# A minibinder against a BTB domain-containing protein

The starting design is a 71-residue minibinder with a short strand and two helices. Its strand pairs with a strand of the target, a BTB domain-containing protein from Lophotrochozoa, while its first helix lies across a largely nonpolar surface. All structures and binding effects here are inferred by computation, not observed.

Target sequence: MKMSDSITLNVGGVLYMTTKSTLCKYPDSMLGVLMSGTFPTIIDSNGHYFIDRDGTIFQHILNFLRSSHLSLPADFVSFDLLAIEADFYQIQPLLEAVNQMRQNKQAMPRKYHLEILEVRTGSTATMPTNNSRVKTVISGRKQVMLSLPADLIGAESLERLQNKNGPDFTELELFGSNTRLRLGEALDTRGWTLISSDHSSSSSYENNKSRTTPSSNNLIIEQSFRDRWCLELKSGEDIADMHFETYE

Starting design: PPPPVFVVDDGNRPYLAAAQRALFEIFRRYKDGLRRLADRGEDDRAYLAAVEREYEEHEREVAEYLRRRRR

Predicted starting complex, target first:
Amino acid sequence: MKMSDSITLNVGGVLYMTTKSTLCKYPDSMLGVLMSGTFPTIIDSNGHYFIDRDGTIFQHILNFLRSSHLSLPADFVSFDLLAIEADFYQIQPLLEAVNQMRQNKQAMPRKYHLEILEVRTGSTATMPTNNSRVKTVISGRKQVMLSLPADLIGAESLERLQNKNGPDFTELELFGSNTRLRLGEALDTRGWTLISSDHSSSSSYENNKSRTTPSSNNLIIEQSFRDRWCLELKSGEDIADMHFETYE
Amino acid sequence: PPPPVFVVDDGNRPYLAAAQRALFEIFRRYKDGLRRLADRGEDDRAYLAAVEREYEEHEREVAEYLRRRRR
Repeated sequence: MKMSDSITLNVGGVLYMTTKSTLCKYPDSMLGVLMSGTFPTIIDSNGHYFIDRDGTIFQHILNFLRSSHLSLPADFVSFDLLAIEADFYQIQPLLEAVNQMRQNKQAMPRKYHLEILEVRTGSTATMPTNNSRVKTVISGRKQVMLSLPADLIGAESLERLQNKNGPDFTELELFGSNTRLRLGEALDTRGWTLISSDHSSSSSYENNKSRTTPSSNNLIIEQSFRDRWCLELKSGEDIADMHFETYE
Repeated sequence: PPPPVFVVDDGNRPYLAAAQRALFEIFRRYKDGLRRLADRGEDDRAYLAAVEREYEEHEREVAEYLRRRRR
């Protein structure tokens, strides 16, 4: 009976039993260095190696170490979290596999989401209504944003988005009035469903520091509209088939 | 001499968990510095020296924390 190679890890409260040889598959990884005795070791009260990381995601780390192949459930969606953990453990082949699978899955996801936040700021002192400031931010996958009408997104913003490294989900500010409504109309005609629309309003008085002016309380009104859109692809559909017509 | 072994308990878990995350981040930066030094050379020696000092400070802080808890 051979007991010297058995290792138990406590990762975020989840126990994993494995071997030293599995953990050392990539000797330059954090797990390989931990087993080498180079760094101080933290153990729990049961003598298990303690790692303060996501214990649920760790099963995929460990399975990759066992087989050198990334195998995930068909409905797996936590690619960003898995990539973060692969980077943390410094397992470069796993990070590459996660990014490749993430890219492949993003080419054929069943559902896409967009969120459009519009904030309008106005003042009662400007009763003619065209002095409101409007800020519109969309959030979602870069792939979806790159497919939106260029006249709504702006060529500069699309170029920056296309060149950006980093997380697949991102935010992009849009310019112009009524962009939320115009984009919503385009989304609706392309099969997107509005799944929620939240409105909030707040008010405050402008800080008027003039002591010689009669009361000139200027009510500042901030309204926000948050629309959440979803596109569910039917069997056989592809996001590339959901193009938008260019607005003049 | 071999590196220390620390035992986590309910009283020290928040500190030791934070210390472990800090140590792993120091390791990441050190490994990145070694790769850049091998690729490009001299400018990364100062970076590596700073990371090594940070590791030494980390070790001292953890040891002092554990010493104080045992008293």

Binder P4, F6 and V8 form backbone hydrogen bonds with target T41 and I43. In helix 1, Q20 hydrogen-bonds to the backbone of target F50 and D52, and R21 forms a salt bridge with D52. Binder F24 rests against target M30 and F88, and binder F27 against S29, M30, V33 and F39. Each candidate is made from, and compared with, the best design so far. Substitutions always refer to the binder.

## The rim and the second helix

The first candidate combines K31->S in helix 1 with E59->D in helix 2, and predicted binding is about the same. Serine gives up the lysine's hydrogen bond to the backbone of target D28, while aspartate still meets target P40. That bond appears dispensable here. The starting design is retained.

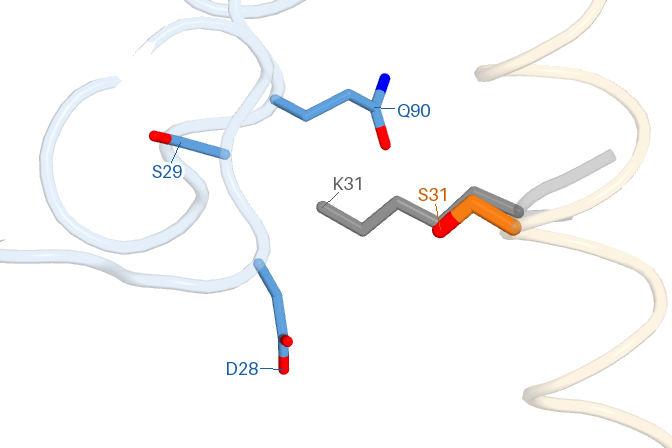
K31->S near target D28, S29 and Q90, with the old side chain gray, the new one orange and target residues blue. In every panel, a dashed line is a polar contact in that particular model; the description keeps to bonds found in a majority of the models.

R13->L, in helix 1, also scores level with the starting design and is not kept. Arginine has no lasting contact with the target, whereas leucine reaches target F50. Binder V7 meanwhile loses target I43, which may offset the gain.

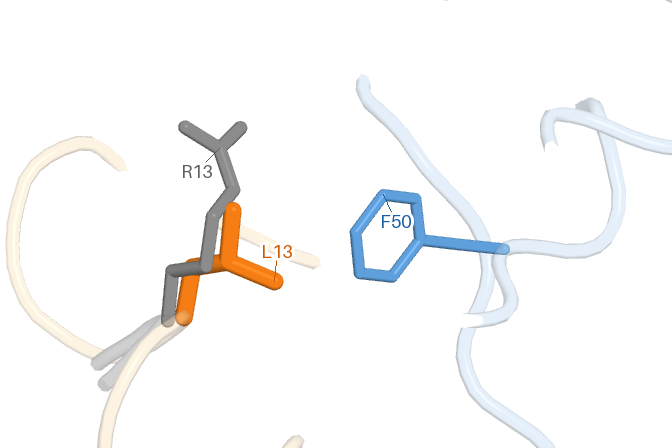
R13->L beside target F50, with the old binder superimposed on the new pose.

With Y55->L in helix 2, the binder is predicted to bind more tightly. Tyrosine only grazes target T38 and P40, but leucine settles against F39, and binder L16 gains contact with target I42. A compact nonpolar side chain seems to suit this loop. This candidate becomes the best design so far.

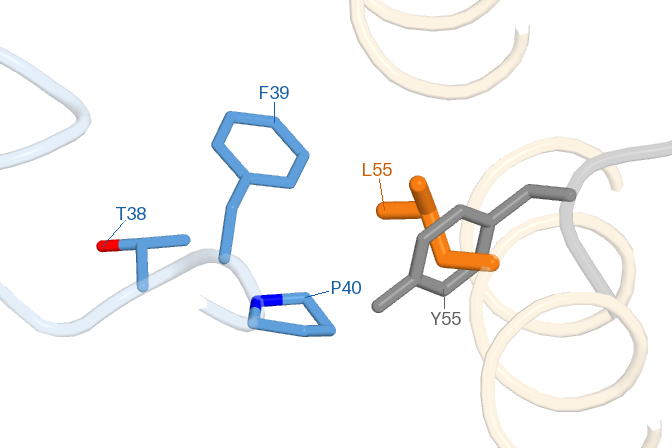
Y55->L beside target T38, F39 and P40.

## Helix 1 beside target I42, F50 and D52

A17->R, in helix 1, scores below the best design so far and is dropped. Alanine sits against target D52; arginine adds a salt bridge to it and reaches F50. The binder also moves and makes new contacts elsewhere. These apparent gains do not explain the decline, though a long side chain may be hard to accommodate in the earlier pose.

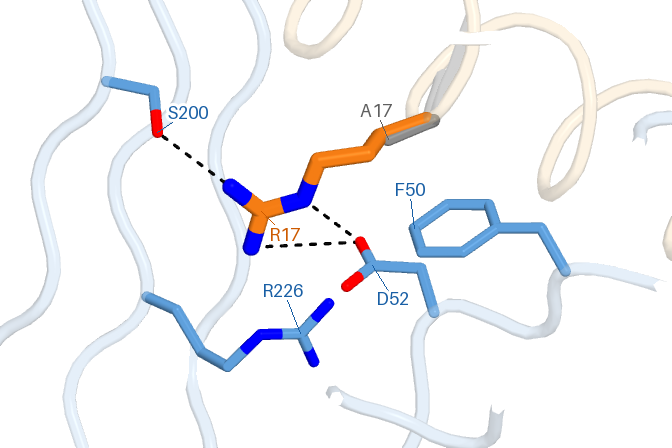
A17->R near target F50, D52, S200 and R226, with the old binder superimposed on the new pose.

For L16->A together with R35->Q, both in helix 1, predicted binding is weaker. Alanine scarcely reaches target I42, which leucine covers, and glutamine loses the arginine's faint contact with target Q90. Binder P4 and F6 also part from target P40. Reduced nonpolar packing is a plausible cause, but the substitutions are not separated. Neither is kept.

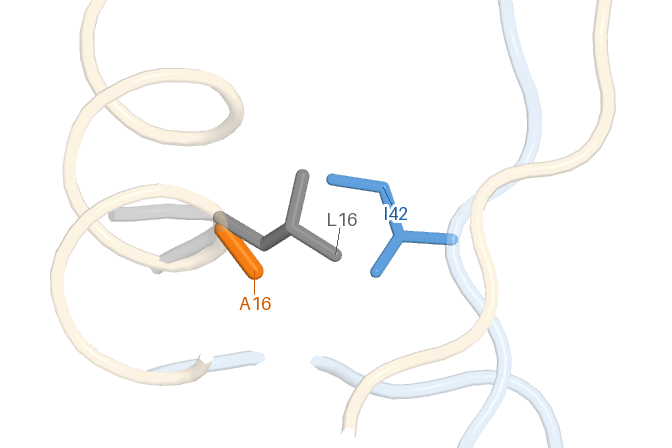
L16->A beside target I42.

The Q20->E candidate is predicted to bind far more weakly and is discarded. Glutamine lies against target I42 and hydrogen-bonds to the backbone of F50 and D52, whereas with glutamate the binder cannot be placed reliably. Glutamate has nearly the same shape, but its charged side chain cannot donate a hydrogen bond and would sit near acidic D52. Either difference could account for the loss.

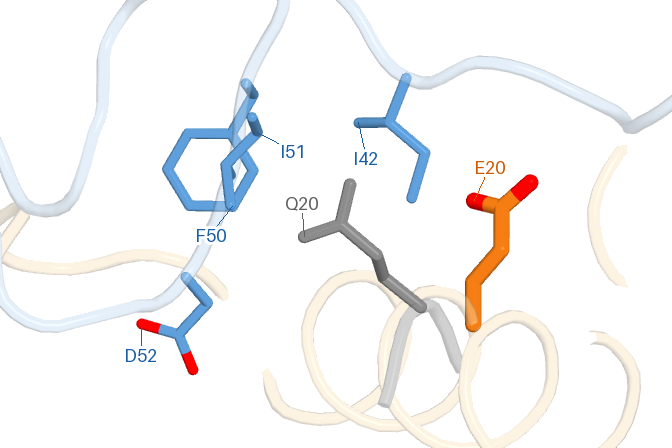
Q20->E near target I42, F50, I51 and D52, with the variant superimposed on the earlier pose.

## The surface around target M30

R28->Y, in helix 1, leaves predicted binding essentially unchanged. The arginine's salt bridge with target D87 gives way to packing against F88 and a hydrogen bond to its backbone, while contact with Q90 persists. The exchange appears even, and arginine stays.

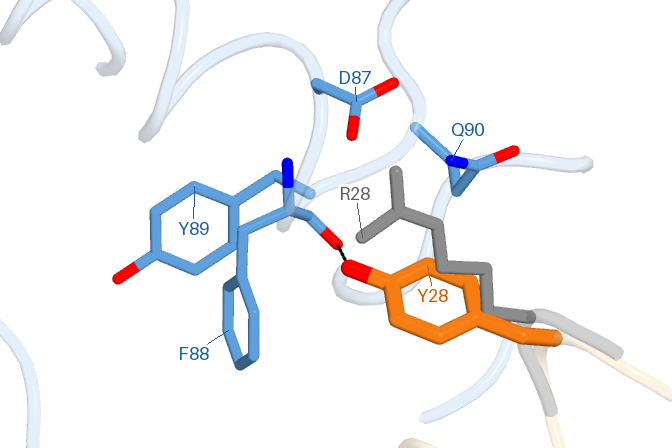
R28->Y near target D87, F88, Y89 and Q90.

Next door, F27->M scores far above the best design so far. Phenylalanine touches target M30, V33 and F39 along with polar S29 and Q90. Methionine keeps the nonpolar partners, leaves the polar ones and reaches L34. The binder resettles, bringing its Y30 against target F39 and its L55 against P40, although the salt bridge to target D87 is lost. A slender, flexible chain probably fits this hollow better than a rigid ring. M27 is carried forward.

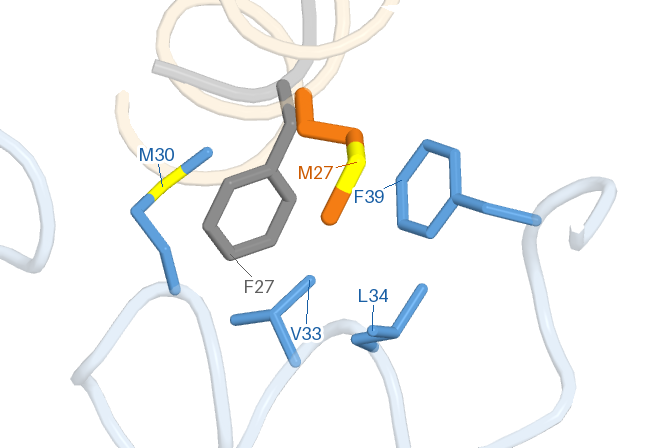
F27->M among target M30, V33, L34 and F39, with the old binder superimposed on the new pose.

When M27->W is paired with K31->R, predicted binding is much weaker. Tryptophan retains target M30, V33 and F39 but misses L34. Arginine preserves the hydrogen bonds to target D28 and Q90 but loses packing against D28 and V33. This candidate cannot by itself assign the cost, and it is set aside.

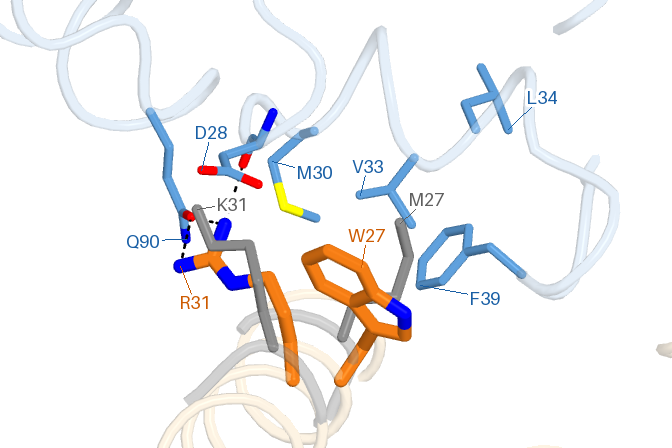
M27->W and K31->R near target D28, M30, V33, L34, F39 and Q90.

M27->W alone scores far below the best design so far, so methionine stays. The ring again misses target L34 and now spreads toward D28, S29 and Q90, displacing the binder. Its contacts resemble those of the original phenylalanine, suggesting that reaching L34 matters more than covering a broad area.

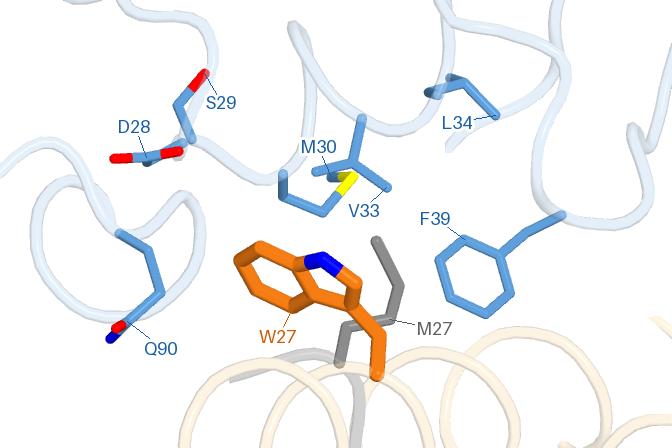
M27->W near target D28, S29, M30, V33, L34, F39 and Q90.

K31->R alone makes little difference to predicted binding and is not adopted. Like lysine, arginine hydrogen-bonds to target Q90 and the backbone of D28. Tryptophan is therefore the likely source of the loss when the two are combined.

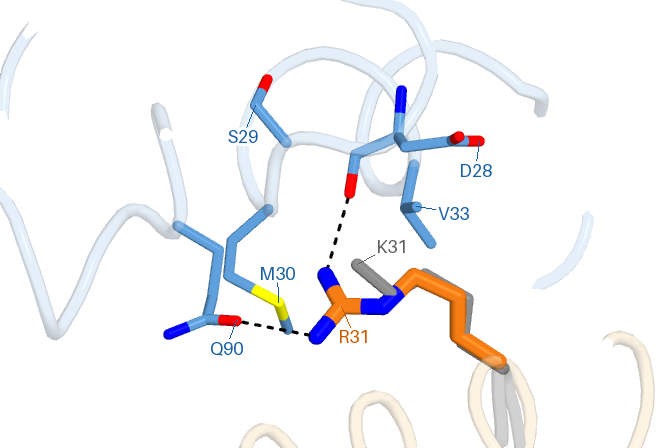
K31->R near target D28, S29, M30, V33 and Q90.

A candidate carrying R13->P and M27->F is predicted to bind much more weakly and is dropped. It has no dependable placement on the target. Phenylalanine undoes the methionine's fit, and proline, replacing an arginine that only brushes target F50, may disturb the start of helix 1. Earlier designs dock with F27, so proline may contribute, but it is not tested alone.

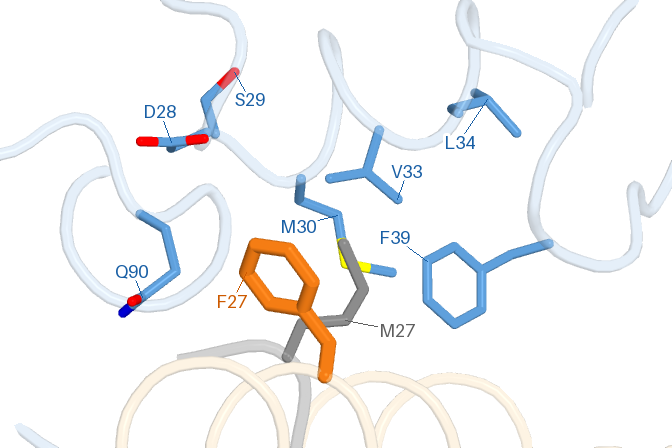
M27->F near target D28, S29, M30, V33, L34, F39 and Q90.

## Outlying contacts

Combining A19->L and R29->E in helix 1 gives far weaker predicted binding, and neither is kept. Beforehand, binder A19 grazes target K135 and binder R29 lies against the like-charged target R160. Glutamate might be expected to relieve that repulsion, yet no trustworthy complex emerges. The earlier contacts do not explain this result.

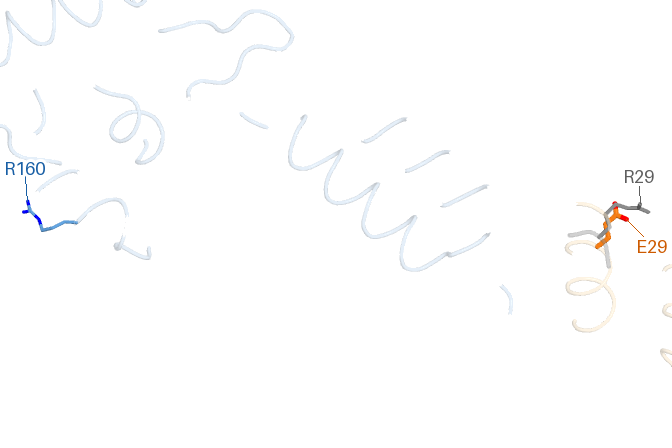
R29->E near target R160.

R68->M, near the end of helix 2, scores about level and is not retained. Arginine makes only glancing contact with target E206, N207 and I220, and methionine is similarly loose near T121, R133, E206 and I220. This position seems to contribute little.

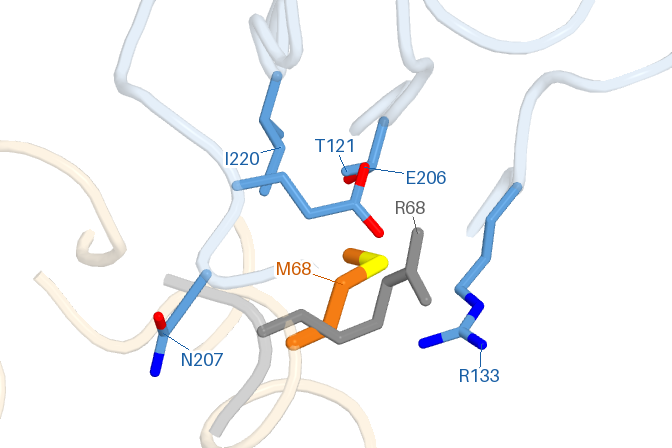
R68->M near target T121, R133, E206, N207 and I220.

## Helix 1 and the paired strand

With A17->Y and R21->Q, the design scores far below the best so far and is discarded. Tyrosine extends from target D52 to F50, while glutamine forfeits the arginine's salt bridges to target D52 and E115. Binder V8 also loses its packing against target I42, D44 and F50. Both lost charge pairing and crowding at position 17 could contribute.

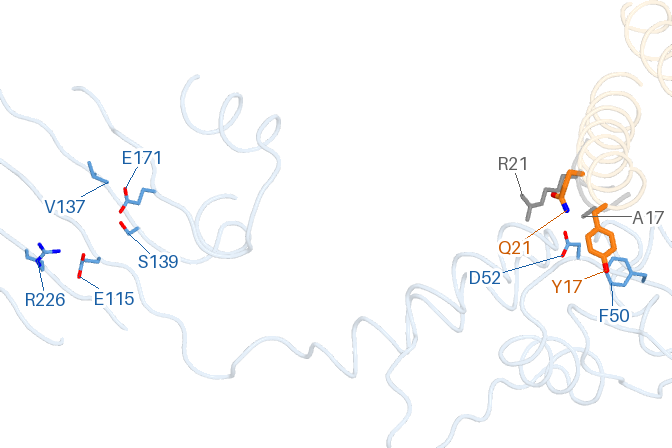
A17->Y and R21->Q near target F50, D52, E115, V137, S139, E171 and R226.

Predicted binding is also much weaker for P14->N with F24->S, both in helix 1. Asparagine loses the proline's contact with target S224. Serine still touches target M30 and F88 and adds a hydrogen bond to the F88 backbone, but it offers far less nonpolar surface than phenylalanine. That may be the main cost, although the pair is not separated. Both are dropped.

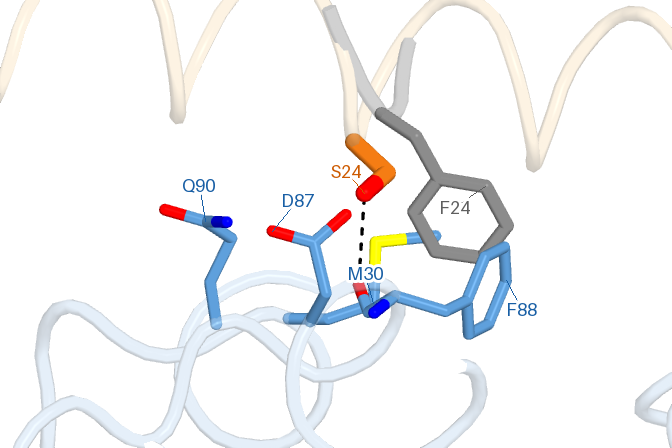
F24->S near target M30, D87, F88 and Q90, with the old binder superimposed on the new pose.

In the strand, V5->L scores below the best design so far and is not kept. Leucine adds target T41 to the valine's contact with I43, but the binder shifts and its P3 loses target P40. Valine's branched shape favors strands, which may matter more than extra reach.

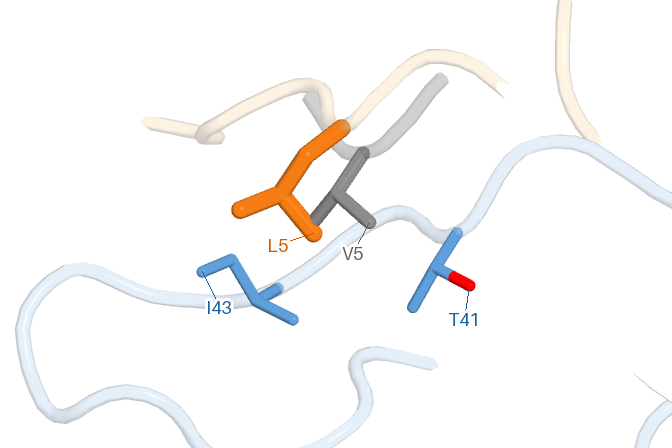
V5->L beside target T41 and I43.

The candidate with L16->M and F24->W, both in helix 1, is predicted to bind more tightly. Methionine keeps the leucine's contact with target I42. Tryptophan retains target M30 and F88 and extends to I51 and Y89. As the binder adjusts, its V8 gains a backbone hydrogen bond with target S45, while its P3 leaves target G37 and P40. Fuller occupation of the nonpolar pocket is an attractive explanation, but neither substitution is isolated. Both are carried forward.

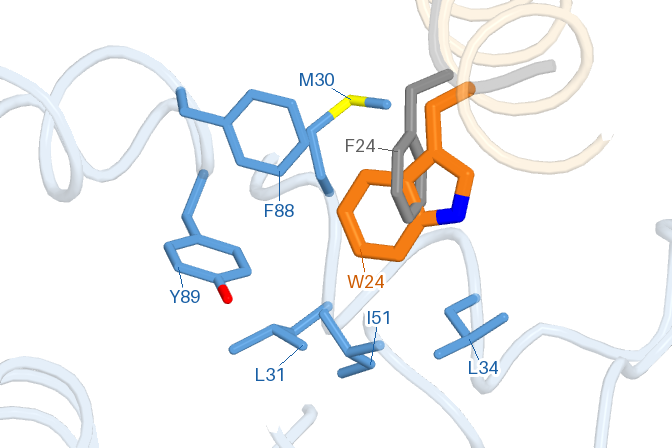
F24->W among target M30, L31, L34, I51, F88 and Y89.

## The assembled interface

The best design overall carries L16->M, F24->W, F27->M and Y55->L. It scores far above the starting design, and its interface is predicted with confidence.

Final design: PPPPVFVVDDGNRPYMAAAQRALWEIMRRYKDGLRRLADRGEDDRAYLAAVERELEEHEREVAEYLRRRRR

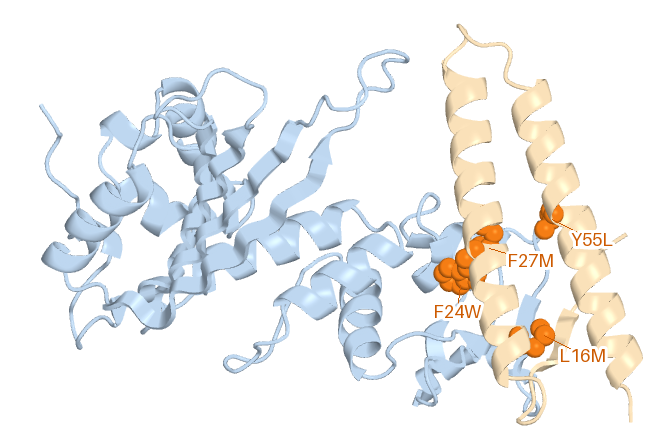
The whole final complex, with the target pale blue, the binder pale orange and side chains that differ from the start as orange spheres.

## What the target wants from a binder

The predictions favor a strand paired with target T41, I43 and S45, alongside a helix that supplies well-fitted nonpolar side chains. Binder position 27 is best served by flexible methionine, which reaches target L34 between M30, V33 and F39. Position 24 appears to suit a large aromatic against target M30, I51, F88 and Y89, and position 16 a sizeable nonpolar chain against I42, though both inferences rest on paired substitutions. Leucine at 55 covers target F39 and P40.

Beside target D52, the predictions favor glutamine at binder position 20, alanine at 17 and probably arginine at 21. Positions 28, 31 and 68 tolerate the alternatives tried. The features to avoid are an aromatic ring at 27, glutamate at 20, bulk at 17 and leucine in place of valine at 5. An added salt bridge or contact is not enough to strengthen predicted binding, which seems to depend more on how the whole binder sits.